A single lysine, carried on a helix, stands out in a site that otherwise offers acidic, nonpolar, histidine and threonine side chains. The site spans helices, strands and loops of the target, a bacterial plasmid stabilization protein, and the binder is a nanobody (VHH).

Target sequence: MNKFHVVLTDHAIADLKGIAKNLRDQIHQDLKTLECTPFPTGSLIKRLKGFRPPVYRLRSGDFRVLYHIGEETVTILSLIDRKELERAIKRLKI

Starting nanobody: EVQLVESGGGVVQPGGSLRLSCAASGSGISLLRAYWYRQAAGIERELIATITSRGSTKYVDSVKGRFTISRDNSENTMYLQMNSLRAEDTGLYYCAAALRSGPFSILYWGQGTLVTVSS

In silico complex, binder last:
Amino acid sequence: MNKFHVVLTDHAIADLKGIAKNLRDQIHQDLKTLECTPFPTGSLIKRLKGFRPPVYRLRSGDFRVLYHIGEETVTILSLIDRKELERAIKRLKI
Amino acid sequence: EVQLVESGGGVVQPGGSLRLSCAASGSGISLLRAYWYRQAAGIERELIATITSRGSTKYVDSVKGRFTISRDNSENTMYLQMNSLRAEDTGLYYCAAALRSGPFSILYWGQGTLVTVSS
């Protein structure tokens, strides 16, 4: 079983701090699942088009978690409300 | 407060060498995994080299054999030795590193150091 270290950017940490504690706790549980299963399955995880390195999206309740997958890390780039997804995608394109 | 600081960029002739450094400052951190990226004008930022916590390295084909990534865990510092430099290596070089902090690991980016390969 491959295990990844989940790594948060400063931006992702700031996003989490803006969220109510009970919702943060649920999001943290969902983030831990990425330690073992970060690749697309069903509707929860999708690969977003147009990014290098590739960016994935995890659904966590009303939130979307944007991340990329490295050899031994899953890097959480942003955590956003679903309606803000387009703005976050634009910010991630460099 | 944690910062990554790059140094060692400059102007060099083709065929020359430069050594870039990336130092993580802050207390209570340890380096898990490190990266070098570069960005040439008009091109998206490109991953060029990685080094894992165990010291395993990976390079993109365009730099294999010319660039060497290394790390000094006692100083939370990584390096990029660049040899046989070419004009196409010109660009802004960024370090990024996964640093352990709290219950999840933290990724940090440096500000970049400019490398110009010019005759």
């Amino acid at each position: 079983m491959n295990k990844f270290h989940v790594v948060l950017t400063d931006h992702a940490i700031a996003d989490l701090k803006g969220i109510a504690k009970n919702l943060r706790d649920q999001i943290h549980q969902d983030l831990k699942t990425l330690e073992c299963t970060p690749f697309p399955t069903g509707s929860l995880i999708k690969r977003l088009k147009g990014f290098r390195p590739p960016v994935y999206r995890l659904r966590s309740g009303d939130f979307r978690v944007l991340y990329h997958i490295g050899e031994e890390t899953v890097t959480i780039l942003s955590l956003i409300d679903r309606k803000e997804l387009e703005r976050a995608i634009k910010r991630l394109k460099i | 407060e944690v910062q990554l600081v790059e140094s060692g960029g400059g102007v060099v002739q083709p065929g020359g060498s430069l050594r870039l450094s990336c130092a993580a400052s802050g207390s209570g951190i340890s380096l898990l995994r490190a990266y070098w990226y570069r960005q040439a004008a008009g091109i998206e930022r490109e991953l060029i080299a990685t080094i894992t916590s165990r010291g395993s390295t990976k390079y993109v084909d365009s730099v294999k054999g010319r660039f060497t990534i290394s790390r000094d865990n006692s100083e939370n510092t990584m390096y990029l030795q660049m040899n046989s430099l070419r004009a196409e290596d010109t660009g802004l070089y960024y370090c990024a590193a996964a640093l352990r902090s709290g219950p999840f690991s933290i990724l940090y980016w440096g500000q970049g150091t400019l490398v110009t390969v010019s005759s």

Every structure and binding outcome here is computed, and none is measured. Each trial changes the best design so far, called the reference, and is compared with it. Residues are numbered sequentially along each chain, not by an antibody scheme.

## Trial 1: Y108A

The model suggests that Y108A leaves affinity for the target lower than before. The change removes an aromatic ring from the binder's CDR3. Neither the starting design nor the variant is placed reliably on the target, so no contact explains the loss.

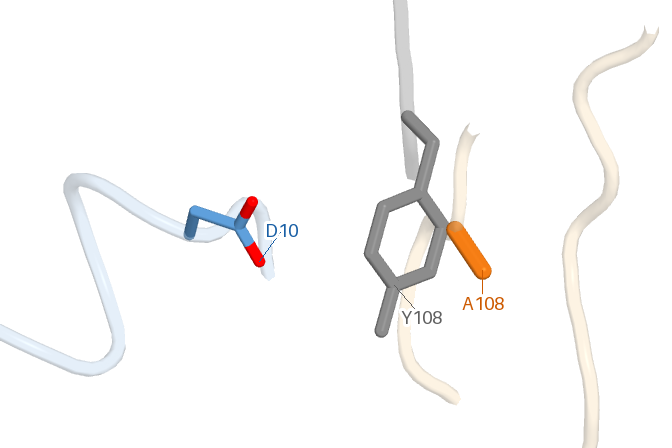
Y108A near target Asp10, with the old side chain in gray, the new one in orange and the target in blue. Dashes in these pictures mark polar contacts in a single prediction; the text follows the consensus of the predictions, so the two can differ.

## Trial 2: S53K

S53K in the binder is predicted to weaken binding. A small hydroxyl side chain in CDR2 gives way to a long, positively charged one. With both complexes uncertain, the effects of size and charge cannot be told apart.

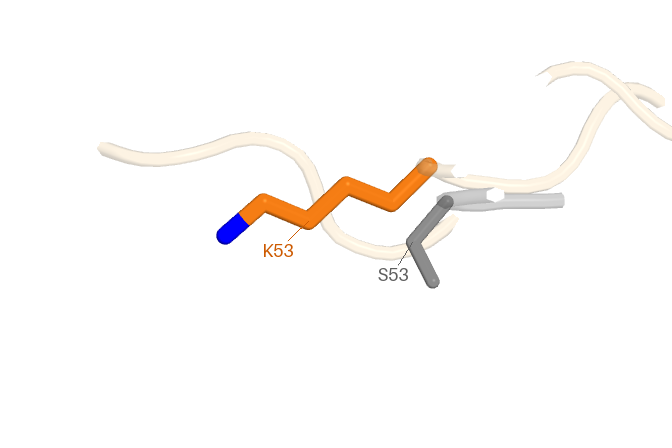
S53K, with the old binder overlaid on the new pose and no target residue near enough to draw.

## Trial 3: L32R

When L32R is introduced into the reference, predicted binding declines. This CDR1 position goes from nonpolar to charged, but again there is no dependable interface from which to read a cause.

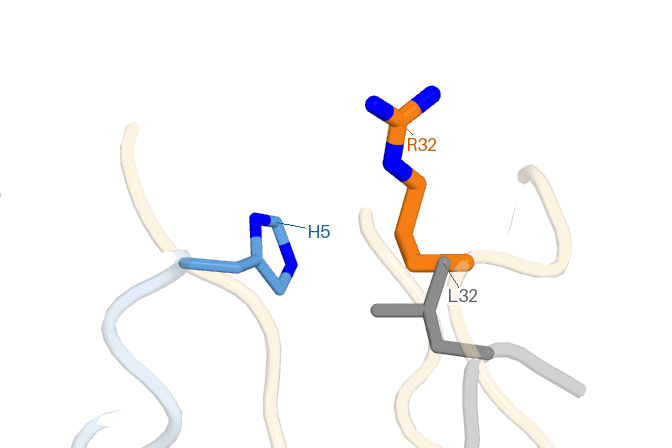
L32R beside target His5.

## Trial 4: R100T+F104S

Under R100T+F104S, the computed affinity moves downward. CDR3 loses a positive charge and an aromatic ring together, and the binding geometry stays unresolved, so neither change can be blamed alone. The starting design remains the reference.

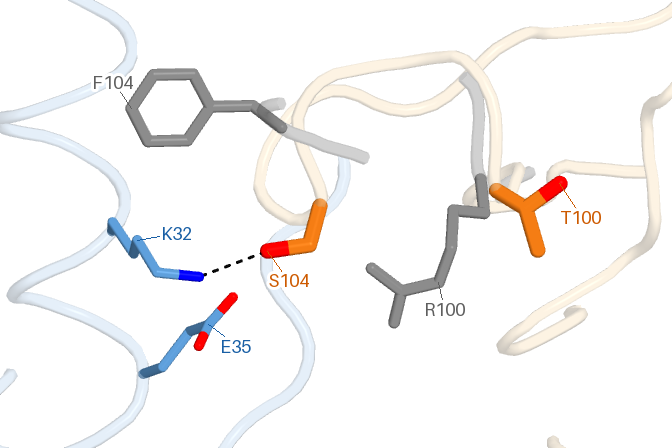
R100T+F104S with target Lys32 and Glu35, the old binder overlaid on the new pose.

## Trial 5: S56R

In the modelled complex, S56R is a strongly affinity-enhancing change. With serine at this CDR2 position the nanobody has no settled placement; with Arg56 it has one, including a salt bridge to Glu71 in a target loop. Arginine offers reach and a positive charge that serine lacks, and pairing with the carboxylate plausibly fixes the binder's orientation. S56R is carried forward.

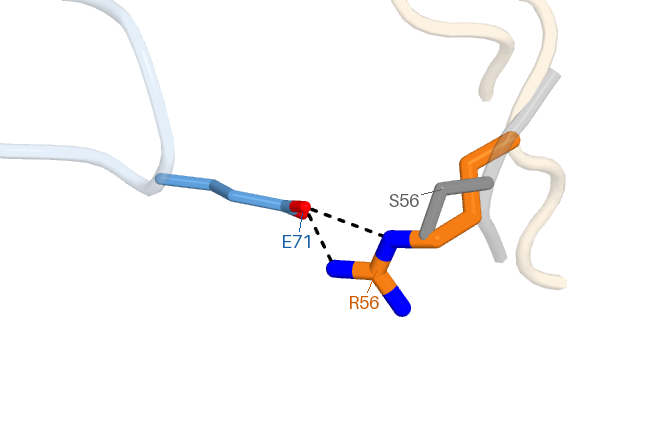
S56R beside target Glu71.

## Trial 6: S53H

The model suggests that S53H leaves affinity far lower than before. In the reference, binder Ser53 hydrogen-bonds to target Glu72, with a backbone group also taking part. With histidine, the complex is no longer well defined. Since lysine also fares poorly here, the position probably needs a small polar side chain that lets CDR2 approach the target loop closely.

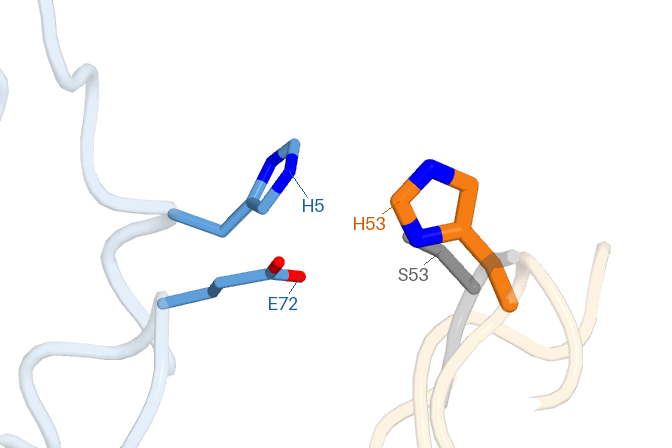
S53H with target His5 and Glu72.

## Trial 7: F104L

F104L is predicted to weaken binding sharply. Binder Phe104 rests against Val6 on a target strand and against His28, Leu31 and Lys32 on a target helix, whereas the leucine variant cannot be placed with confidence. Leucine is still hydrophobic, so the size and flat shape of the ring appear to matter.

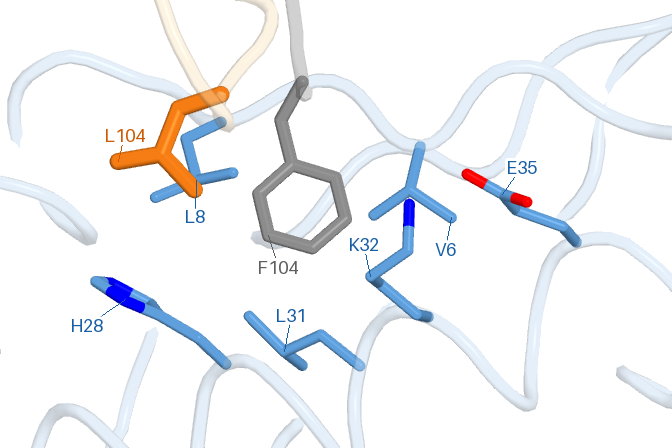
F104L among target Val6, Leu8, His28, Leu31, Lys32 and Glu35.

## Trial 8: L32D

When L32D enters the reference, predicted binding declines steeply. Binder Leu32 lies against target His5, and aspartate leaves the whole arrangement in doubt. Charges of both signs have now lost to leucine, which suggests that nonpolar contact with the histidine suits this position.

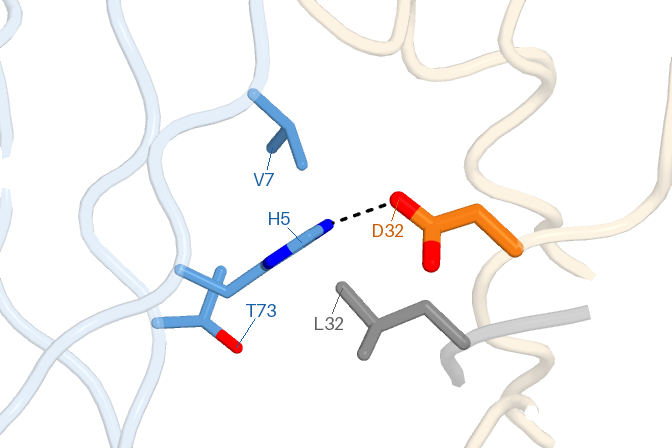
L32D with target His5, Val7 and Thr73.

## Trial 9: P103E+S105A

Under P103E+S105A, the computed affinity moves upward. In CDR3, Pro103 has no consistent contact with the target, and Glu103 only grazes target His28, Lys32 and Glu35. Binder Ala105 does what Ser105 does, forming backbone-to-backbone hydrogen bonds with target Val6 and Leu8 while touching Val7. Elsewhere, binder Arg33 loses its salt bridge to target Glu72.

Alanine may suit the nonpolar valine better, and glutamate may benefit from the nearby lysine, but the contacts do not clearly explain the gain or assign it to either change. Both are carried forward.

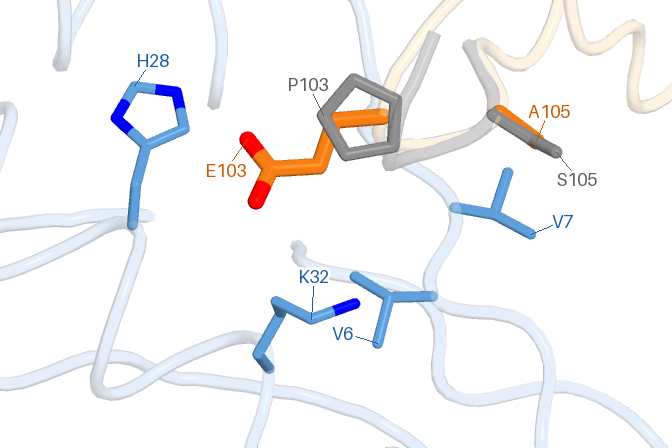
P103E+S105A with target Val6, Val7, His28 and Lys32.

## Trial 10: T52H+A105I

For the modelled complex, T52H+A105I is a strongly affinity-reducing pair. In the reference, CDR2 residue Thr52 sits against target Glu72 and binder Ala105 pairs with the target strand. The variant has no reliable binding geometry. Both replacements add bulk where the chains meet, so crowding at either position could be responsible.

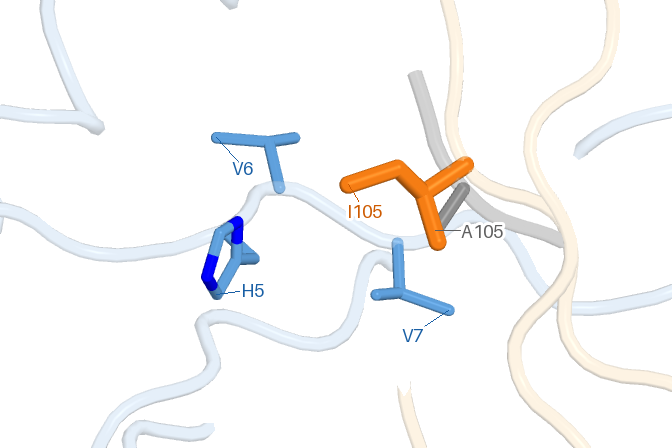
A105I with target His5, Val6 and Val7.

## Trial 11: T52N

The model suggests that T52N leaves affinity about where it was. Binder Asn52 contacts target Glu72 much as threonine does, so a second modestly sized polar residue seems acceptable here. The reference keeps Thr52.

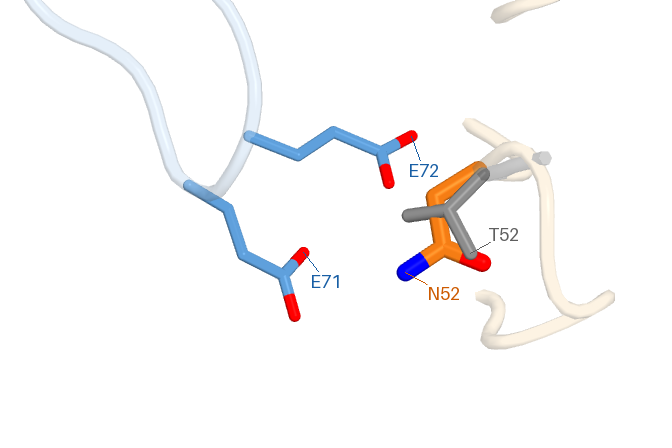
T52N beside target Glu71 and Glu72.

## Trial 12: F104S

F104S on its own is predicted to weaken binding greatly. In the current reference, the binder's ring contacts target Leu8 as well as Val6, His28, Leu31 and Lys32. With serine, the nanobody loses its defined placement, probably because so small and polar a side chain cannot cover this largely nonpolar patch.

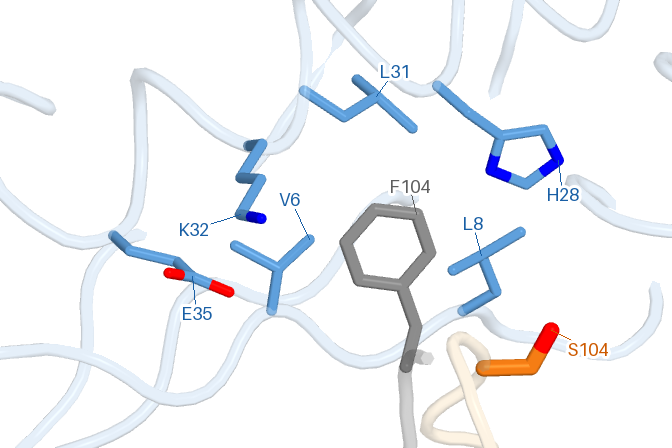
F104S among target Val6, Leu8, His28, Leu31, Lys32 and Glu35.

## Trial 13: K58R+F104M

When K58R+F104M is introduced, predicted binding declines. In CDR2, Arg58 preserves the salt bridge that Lys58 makes with target Glu71. Binder Met104 still reaches target Val6, Leu8, Leu31 and Lys32, but not His28. New contacts from binder Arg33 to target Thr73 and from binder Thr52 to target Glu71 do not make up the difference. Flexible methionine may be only a partial substitute for the ring, although the two changes are not separated here.

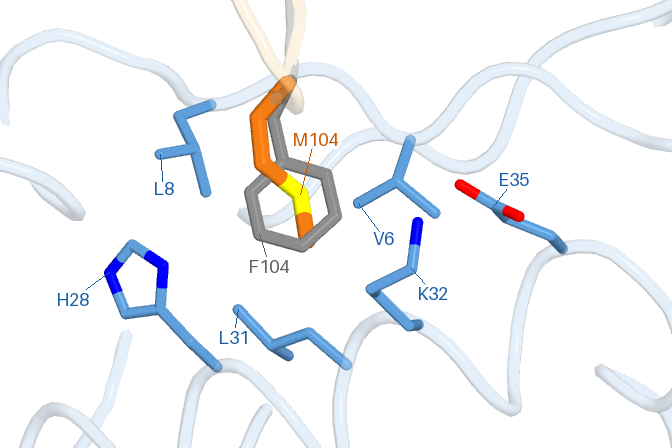
F104M among target Val6, Leu8, His28, Leu31, Lys32 and Glu35.

## Trial 14: F104N

Under F104N, the computed affinity falls a long way. The contacts of binder Phe104 with the target's strand and helix give way to an uncertain complex. A short polar amide is presumably a poor match for that surface, consistent with the result for serine.

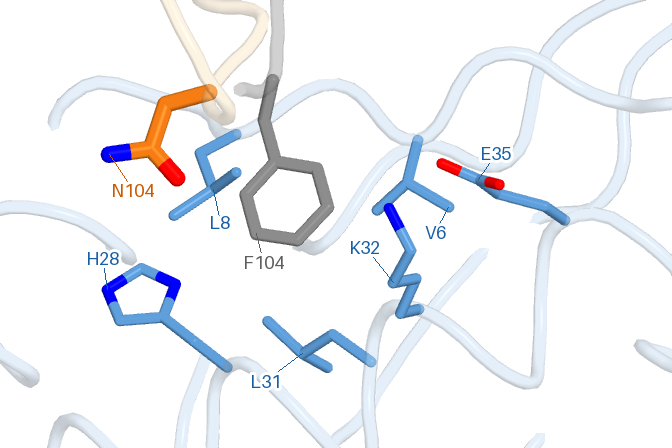
F104N among target Val6, Leu8, His28, Leu31, Lys32 and Glu35.

## Trial 15: I106V

In the modelled complex, I106V is a roughly affinity-neutral change. Either side chain at this CDR3 position meets Ile13 on a target helix, so the extra carbon of isoleucine appears dispensable. The reference keeps Ile106.

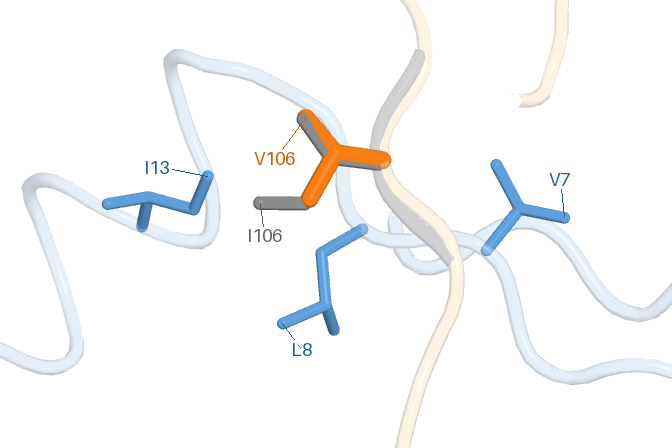
I106V with target Val7, Leu8 and Ile13.

## Trial 16: R33T

The model suggests that R33T leaves affinity far higher than before. In the reference, CDR1 residue Arg33 only brushes target Glu71, Glu72 and Thr73. Thr33 fits against Glu72 and hydrogen-bonds to it, partly through the backbone. Binder Thr52 also gains contact with target Glu71, while binder Lys58 loses its salt bridge to that residue. A short, well-placed hydroxyl side chain seems to serve this acidic loop better than a loosely held positive charge. R33T is kept.

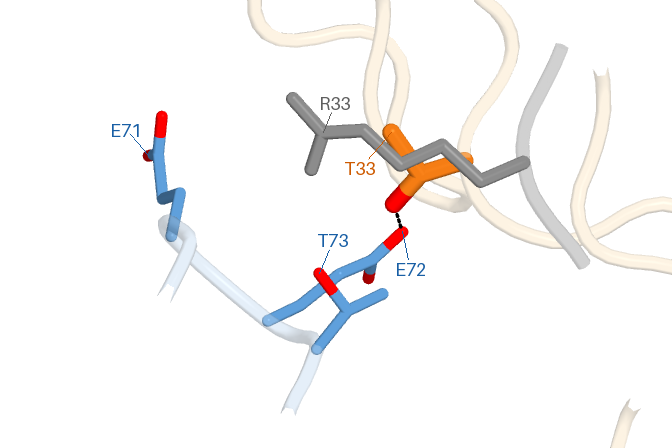
R33T with target Glu71, Glu72 and Thr73.

## The best design

The best design overall carries R33T+S56R+P103E+S105A. It is predicted to bind far better than the starting nanobody, and its interface is modelled with confidence.

Final sequence: EVQLVESGGGVVQPGGSLRLSCAASGSGISLLTAYWYRQAAGIERELIATITSRGRTKYVDSVKGRFTISRDNSENTMYLQMNSLRAEDTGLYYCAAALRSGEFAILYWGQGTLVTVSS

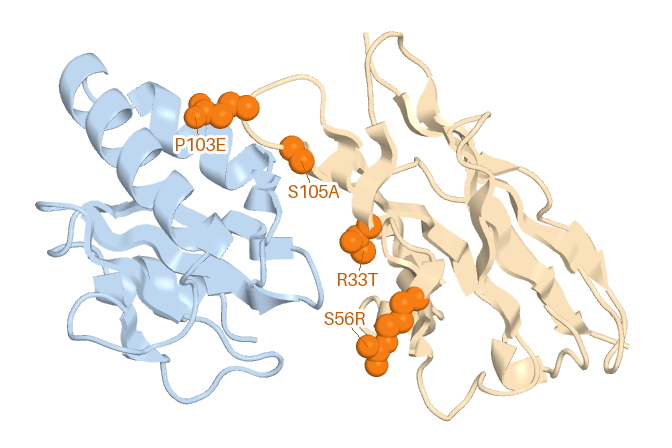
The whole final complex, with the target in pale blue, the binder in pale orange and the side chains that differ from the start as orange spheres.

## What the target wants from a binder

At the target's acidic loop, the predictions favor an arginine at binder position 56 to pair with Glu71, and small hydrogen-bonding residues, Thr33 and Ser53, against Glu72. Binder position 52 accepts threonine or asparagine. Positive charge is not favored everywhere near this loop: threonine outranks arginine at 33, and serine outranks lysine at 53.

Along the target's strand and helices, the predictions favor backbone pairing supported by nonpolar contact. Binder Ala105 hydrogen-bonds to the backbone of target Val6 and Leu8, and binder Leu107 extends that pairing at Leu8. Binder Phe104 bridges strand and helix, and no variant that replaces it does as well. Binder Leu32 covers target His5, and isoleucine or valine at 106 meets target Ile13. Binder Glu103, which lies against target Lys32 in the final complex, is supported only in combination with Ala105.

The predictions disfavor a charge at binder position 32, a large side chain at 53 and loss of the ring at 104. Added bulk at 52 and 105 is also disfavored, at least when both are enlarged together.